# Shaping a nanobody against a bacterial ParB/Sulfiredoxin domain-containing protein

Target sequence: MRKQYHFRQVGEDTYIWDVHYLVELSRDFPIEEVLLSDIQELNEAYWFPDTHPTTQQMIEHFQLIQQADLSYPIILSADGRVMDGMHRVAKAKLLDHLTIKAVRFEITPPANFINIDEDDLDYAD

Starting nanobody (VHH): EVQLVESGGGLVQPGRSLTLSCAASGFKSDIRVMGWYRQAPGKQRELVAAISSGGTKYADSVKGRFTISRDNAKNSIYLQMNSLRPEDTALYYCAKIRTYRGIKLDLNKVSRWGQGTQVTVSS

A model of the two together, with the target as the first chain:
């Protein structure tokens, strides 16, 4: 099974977090209810920042949203940005929920990698 | 092994055409963005054209003369170069551009280069 990564642009650098690591680090955090109106990514080009998606790509994301399990909290950075769980956010929005379950880092952990090509990140088992 | 292999370079007279080809092999995942770059003697490497599923981009100096295209089935890109000029003389490189899910594209961030194919436009 492929590992998942979260990416964030910081100046000239792309910071990269292993989502599995983020899940482990946040395992015992208190679960909070966060207003969906506070989730900035709902108003951003999150999945397709450079292009218009094809119909096939949209269908793939709709399937992931439909399959999302809202019993698992999303993961927020210290500044409240979504590090994991954007399909769960979308599902909660489609269901007209006011809030979503989240865990939040007090301090965003250091990136696991910086500027590593996505193709080179896979499968170091 | 990951590879980008260019072909189609050569010596041509001004006003003529050439087609460059680049075949990509050995990559673990679909290549999202590829492009052509060139380096003239004594100059820095510069973007010529880039292509993704969402469209194309061209350097101003080649717009209307050059066309980039892609054959996903062959994992290949092409550069049709029409109305060639002496200033198009350069070593032309195929490149895979670094991409990250959810991050805006930066065409200055190349993750893999080919070896290059020489194009010389001279009388």
């Amino acid at each position: 099974m492929r590992k998942q990564y979260h990416f964030r642009q910081v100046g000239e650098d792309t910071y990269i977090w292993d989502v599995h690591y983020l899940v482990e680090l946040s395992r015992d955090f208190p679960i909070e209810e966060v207003l969906l109106s506070d989730i900035q990514e709902l108003n951003e080009a999150y999945w397709f920042p450079d292009t218009h998606p094809t119909t096939q790509q949209m269908i793939e994301h709709f399937q992931l949203i439909q399959q999302a399990d809202l019993s698992y909290p999303i993961i927020l950075s210290a500044d409240g940005r979504v590090m994991d769980g954007m399909h769960r956010v979308a599902k909660a929005k489609l269901l007209d929920h006011l809030t979503i379950k989240a865990v939040r880092f007090e301090i965003t952990p250091p990136a696991n990698f910086i500027n590593i090509d996505e193709d080179d990140l896979d499968y170091a088992d | 092994e990951v590879q980008l292999v260019e072909s189609g370079g050569g010596l041509v007279q001004p006003g003529r055409s050439l087609t460059l080809s680049c075949a990509a092999s050995g990559f673990k995942s679909d290549i999202r963005v590829m492009g052509w770059y060139r380096q003239a003697p004594g100059k820095q490497r510069e973007l010529v054209a880039a292509i993704s599923s969402g469209g194309t981009k061209y350097a101003d100096s080649v717009k209307g003369r050059f066309t980039i295209s892609r054959d996903n089935a062959k994992n290949s890109i092409y550069l049709q170069m029409n109305s060639l000029r002496p200033e198009d003389t350069a070593l032309y490189y195929c490149a895979k551009i670094r991409t990250y899910r959810g991050i805006k594209l930066d065409l200055n961030k190349v993750s893999r280069w080919g070896q290059g194919t020489q194009v010389t436009v001279s009388s």

The target site includes an acidic stretch from Asp117 to Asp120, a strand surface around Phe7, and a loop bearing Tyr46, Trp47 and Asp50. The nanobody meets it mainly through its third binding loop, CDR3. Residues are numbered sequentially along each chain, without an antibody scheme.

All structures and binding outcomes here are computed, not measured. Each candidate mutates the incumbent, the best nanobody so far, and is compared with it.

## 1. Phe27His + Tyr100Ser

Phe27 in CDR1 grazes target Asp119. Tyr100 in CDR3 rests against target Phe7, Thr14, Ile16, Asn115 and Ile116, hydrogen bonding to the backbone of the last two. What is the pair's effect on binding?

Prediction: Negative. No reliable pose emerges, and the two mutations' effects cannot be separated.

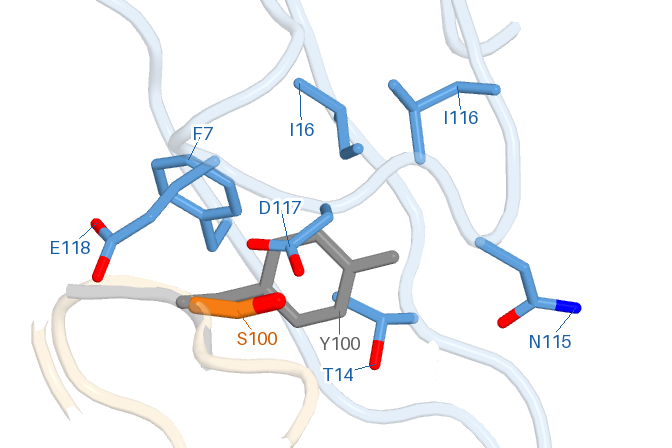
Tyr100Ser, with the old side chain gray, the new one orange, and target residues including Phe7, Asn115 and Ile116 blue. Each close-up shows one of several predicted models, with close polar atoms joined by dashes; the text goes by what most predictions agree on, which may be fewer bonds.

## 2. Tyr100His

Tyr100, which links target Phe7 to the Asn115 and Ile116 backbone, now changes alone. How is the binding outcome best characterised?

Prediction: Impaired binding. The nanobody's placement is uncertain. Histidine is aromatic and polar, but may be too short to make tyrosine's hydrogen bonds.

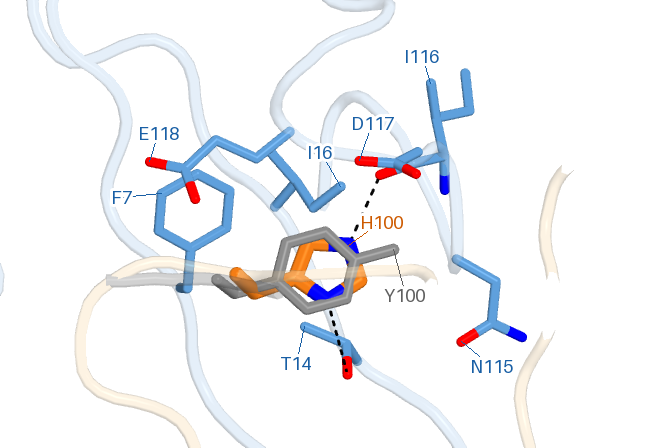
Tyr100His beside target Phe7, Asn115 and Ile116.

## 3. Phe27Met

Phe27 only brushes target Asp119. Is methionine an upgrade?

Prediction: No, more of a sidegrade. Methionine's contact is just as faint, suggesting a peripheral position. The binder's Thr99 gains a backbone hydrogen bond to target Glu118, and its Leu105 settles against target Asp50, but the incumbent stays.

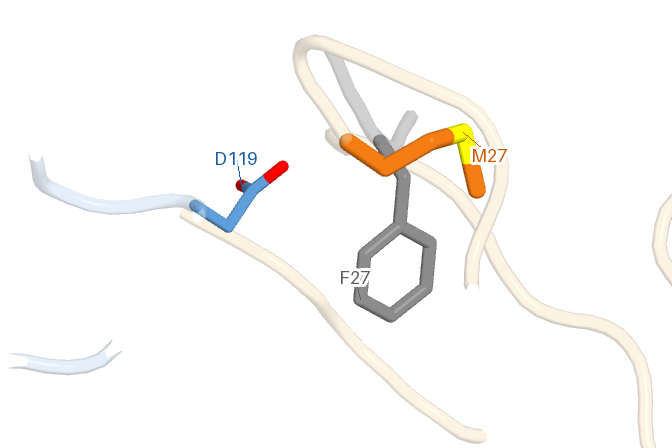
Phe27Met beside target Asp119.

## 4. Tyr100Leu

An aliphatic side chain replaces the ring lying against target Phe7, Ile16 and Ile116. What is expected relative to the incumbent?

Prediction: Likely much impaired binding. No dependable pose is found. Leucine lacks both ring and hydroxyl, so hydrophobicity alone seems insufficient.

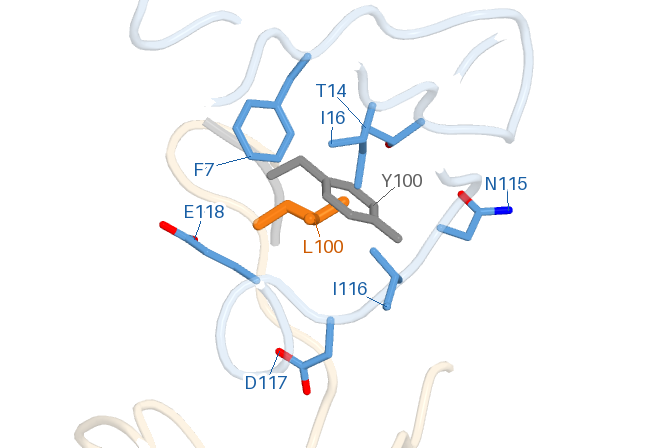
Tyr100Leu among target Phe7, Ile16 and Ile116.

## 5. Ile103Arg

Ile103 in CDR3 lies along target strand residues Phe7, Arg8 and Gln9. How does arginine change affinity?

Prediction: Probably lowers it. The complex cannot be modelled with confidence. Arginine may spoil compact nonpolar packing while bringing positive charge near target Arg8.

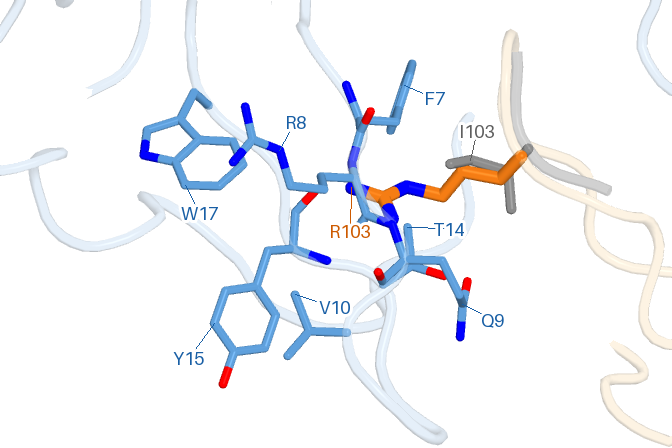
Ile103Arg, overlaid on the incumbent's pose, with target Phe7, Arg8 and Gln9.

## 6. Leu105Ile

Leu105 in CDR3 hydrogen bonds through its backbone to target Asp50. How does isoleucine affect binding?

Prediction: Positive. Ile105 keeps the bond and also packs against target Asp50, perhaps because branching nearer the backbone fits better. Target Glu118 gains a salt bridge from binder Arg32 and contact with binder Tyr100. Leu105Ile is carried forward.

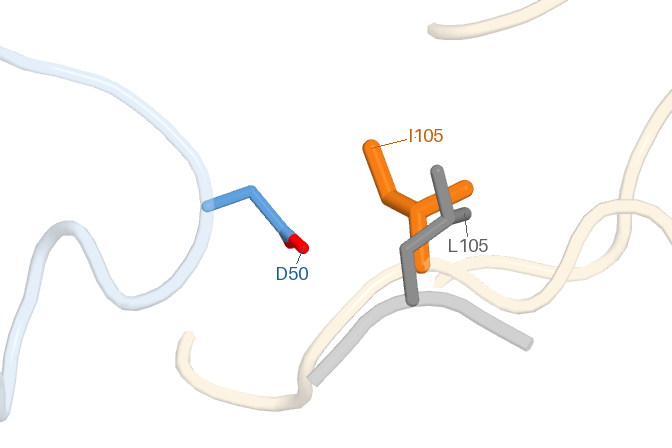
Leu105Ile beside target Asp50.

## 7. Ser53Tyr

Ser53 in CDR2 makes no consistent contact with the target. What is the binding outcome with tyrosine?

Prediction: Severely impaired binding. No convincing pose remains, and the contacts do not explain why. The bulky ring might crowd neighbouring loops.

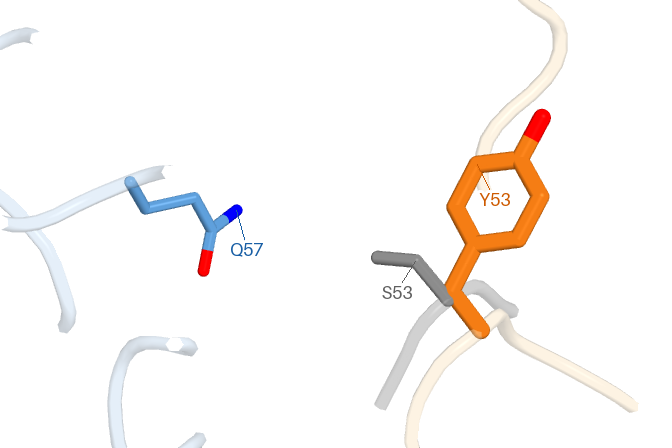
Ser53Tyr with target Gln57.

## 8. Tyr100Leu

With Ile105 in place, the binder's Tyr100 touches target Glu118 as well as its earlier partners. Is leucine an upgrade here?

Prediction: No, a large downgrade. The pose is again unreliable, suggesting that the gain at position 105 cannot cover for the tyrosine.

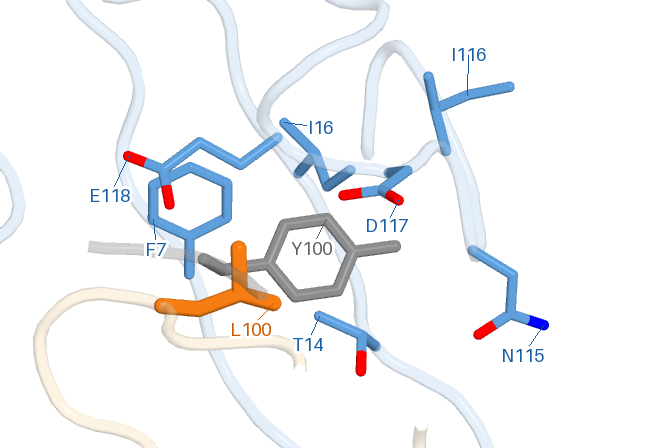
Tyr100Leu with target Phe7, Ile116 and Glu118.

## 9. Arg32Tyr

Arg32 in CDR1 forms a salt bridge with target Glu118. How should tyrosine compare with the incumbent?

Prediction: Likely far weaker binding. The nanobody has no well-defined placement. Losing a positive charge beside the acidic stretch is a plausible cause.

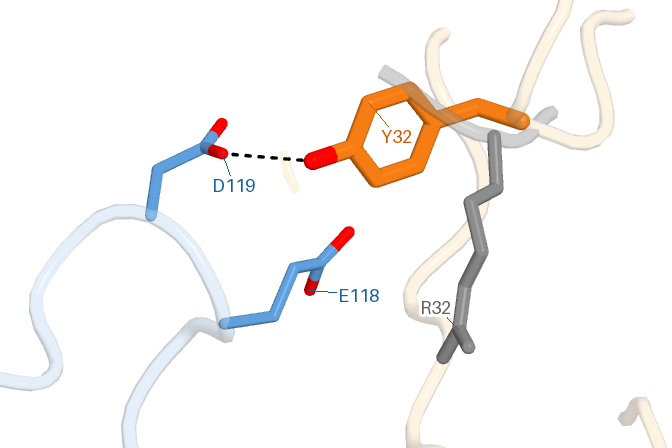
Arg32Tyr near target Glu118 and Asp119.

## 10. Gly102Trp

Gly102 in CDR3 scarcely reaches target Tyr46, Trp47 and Pro49. What does tryptophan do to affinity?

Prediction: Probably raises it. The indole nestles against target Tyr46, Trp47, His61 and His87, apparently filling an aromatic pocket that glycine leaves empty. Binder Lys28 gains a hydrogen bond to the target's Leu121 backbone and binder Arg98 meets target Asp117, while binder Phe27 loses contact with target Asp119. Gly102Trp joins Leu105Ile in the incumbent.

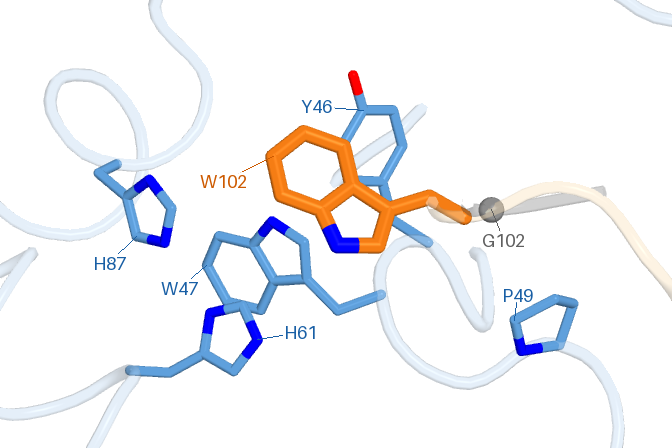
Gly102Trp among target Tyr46, Trp47, Pro49, His61 and His87.

## 11. Lys96Asn + Tyr100Asn

Lys96 in CDR3 forms salt bridges with target Asp117, Glu118 and Asp119, while Tyr100 holds the adjoining target backbone. What is their replacement's effect on binding?

Prediction: Strongly negative. No trustworthy pose results. Charge pairing and ring packing are removed together, so either or both could be responsible.

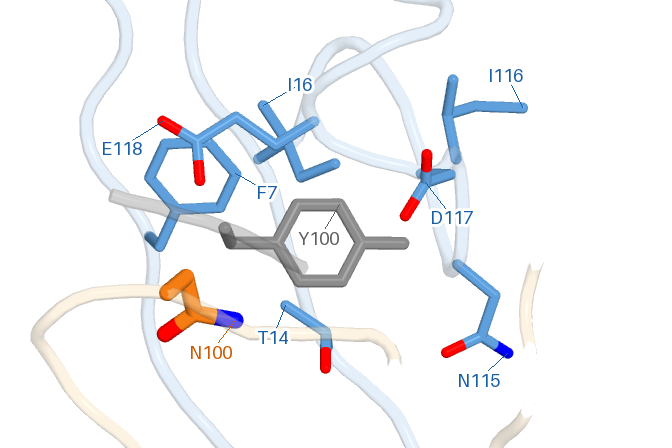
Tyr100Asn with target Phe7 and Asn115 through Glu118.

## 12. Arg98Leu

Arg98 in CDR3 leans on target Asn115 and Asp117. How is binding with leucine best described?

Prediction: Essentially unchanged binding. Leu98 still touches target Asp117, suggesting that charge is dispensable here. Target Asp119 loses binder Lys96 but gains binder Phe27 and Lys28, and binder Lys109 adds a hydrogen bond to the target's Glu12 backbone. The incumbent keeps Arg98.

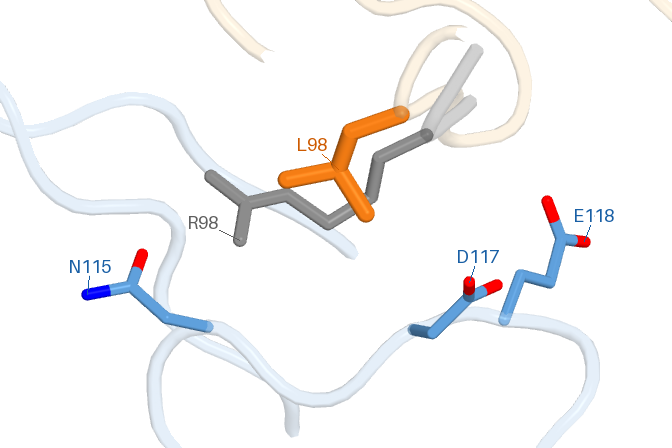
Arg98Leu beside target Asn115, Asp117 and Glu118.

## 13. Arg112Tyr

Arg112 in CDR3 makes a salt bridge with target Asp120. Is tyrosine an upgrade?

Prediction: No, a sidegrade. Tyr112 hydrogen bonds to the same aspartate, which may offset the lost bridge. Binder Thr99 gains a hydrogen bond to target Glu118, while binder Lys28 loses its bond to target Leu121. Arg112 stays.

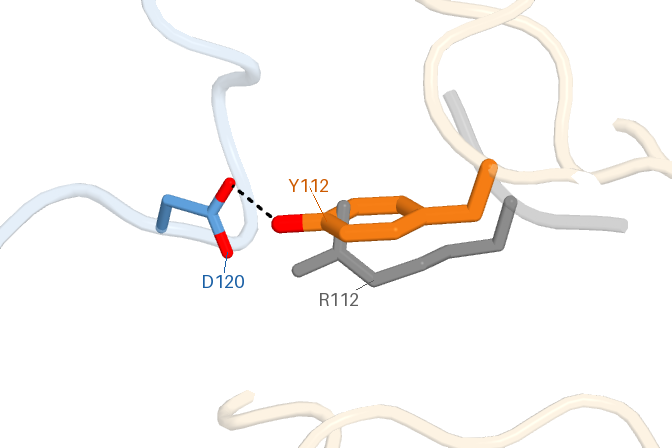
Arg112Tyr beside target Asp120.

## 14. Tyr100Leu

In the incumbent carrying Trp102, Tyr100 still spans target Phe7 and the Asn115 and Ile116 backbone. What is expected of leucine against this reference?

Prediction: Likely greatly impaired binding. The pose is once more unresolved, so a nearby aromatic residue seems unable to take over tyrosine's role.

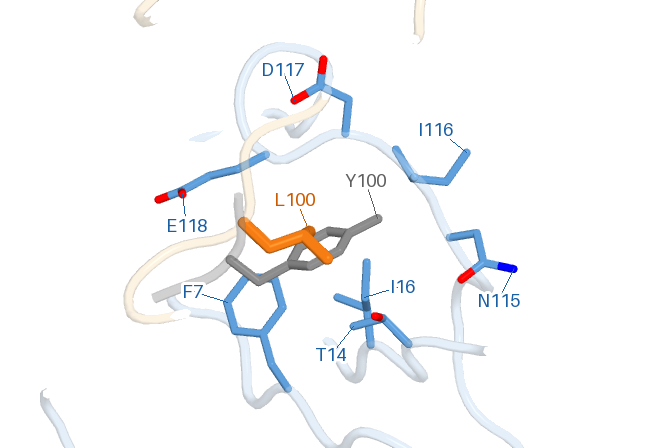
Tyr100Leu near target Phe7, Asn115 and Ile116.

## 15. Ile105His

Ile105 engages target Asp50 through packing and a backbone hydrogen bond. How does histidine change affinity?

Prediction: Probably lowers it sharply. No credible pose appears. Histidine could offer the same backbone bond, so its flat, polar side chain is the likelier problem.

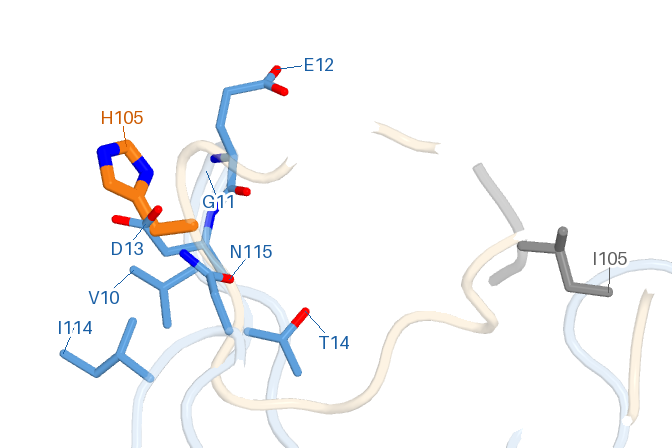
Ile105His, overlaid on the incumbent's pose, with target Val10 through Thr14, Ile114 and Asn115.

## 16. Tyr100Val

Valine replaces the tyrosine that covers target Phe7, Thr14 and Ile16 and bonds to the target backbone. What is the effect on binding, briefly?

Prediction: Strongly negative. The binding geometry is uncertain. Like the other replacements here, valine cannot combine a ring with a far-reaching hydroxyl, which probably explains the loss.

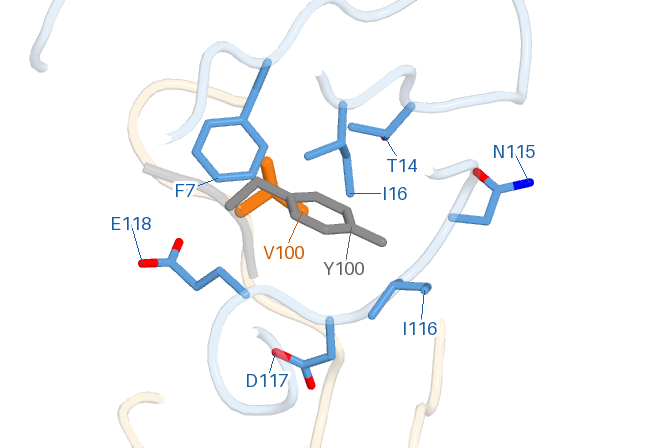
Tyr100Val among target Phe7, Thr14, Ile16 and Ile116.

## 17. Trp102Tyr + Ser111Asn

In CDR3, Trp102 contacts target Tyr46, Trp47, His61 and His87, while Ser111 touches and hydrogen bonds to target Asp117. How is the combined outcome best characterised?

Prediction: Improved binding. Tyr102 keeps all those partners except His87. Asn111 still touches target Asp117 but hydrogen bonds to target Asp120 instead. Binder Thr99 gains hydrogen bonds to target Asp117 and Glu118, as does binder Lys109 to the target's Glu12 backbone, while binder Tyr100 loses contact with target Ile16. A better polar network may explain the gain, though neither mutation can be credited alone. Both are kept.

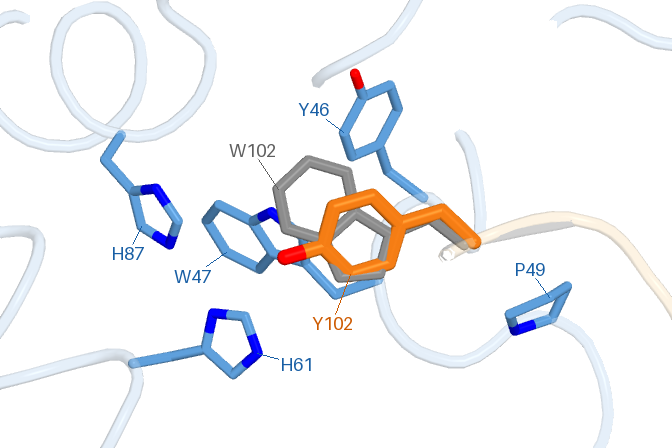
Trp102Tyr among target Tyr46, Trp47, Pro49, His61 and His87.

## The overall best design

Candidate 17 ranks far above the start in predicted binding and has a confidently modelled interface. It differs from the start by Gly102Tyr + Leu105Ile + Ser111Asn.

Final sequence: EVQLVESGGGLVQPGRSLTLSCAASGFKSDIRVMGWYRQAPGKQRELVAAISSGGTKYADSVKGRFTISRDNAKNSIYLQMNSLRPEDTALYYCAKIRTYRYIKIDLNKVNRWGQGTQVTVSS

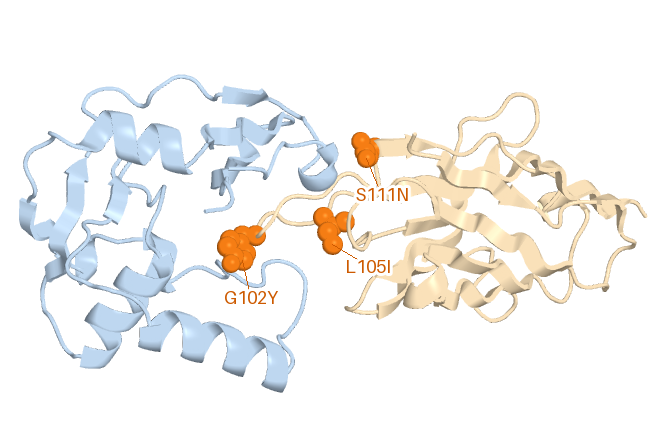
The final complex, with the target pale blue, the binder pale orange and side chains differing from the start as orange spheres.

## What this target wants

The predictions favor a CDR3 anchored by Tyr100, with its ring against target Phe7 and its hydroxyl reaching the target's Asn115 and Ile116 backbone. They also favor an aromatic residue at binder position 102, facing target Tyr46, Trp47 and His61, and isoleucines at binder positions 103 and 105.

Opposite the acidic stretch, the favored binder offers positive charge from Arg32 and Lys96 and hydrogen bonds from Thr99 and Asn111, although only Arg32 is tested alone. Binder positions 27, 98 and 112 tolerate the substitutions tried.

The predictions argue against replacing the binder's Tyr100, trading Arg32 for tyrosine, or introducing arginine at 103, histidine at 105 or a bulky ring at 53.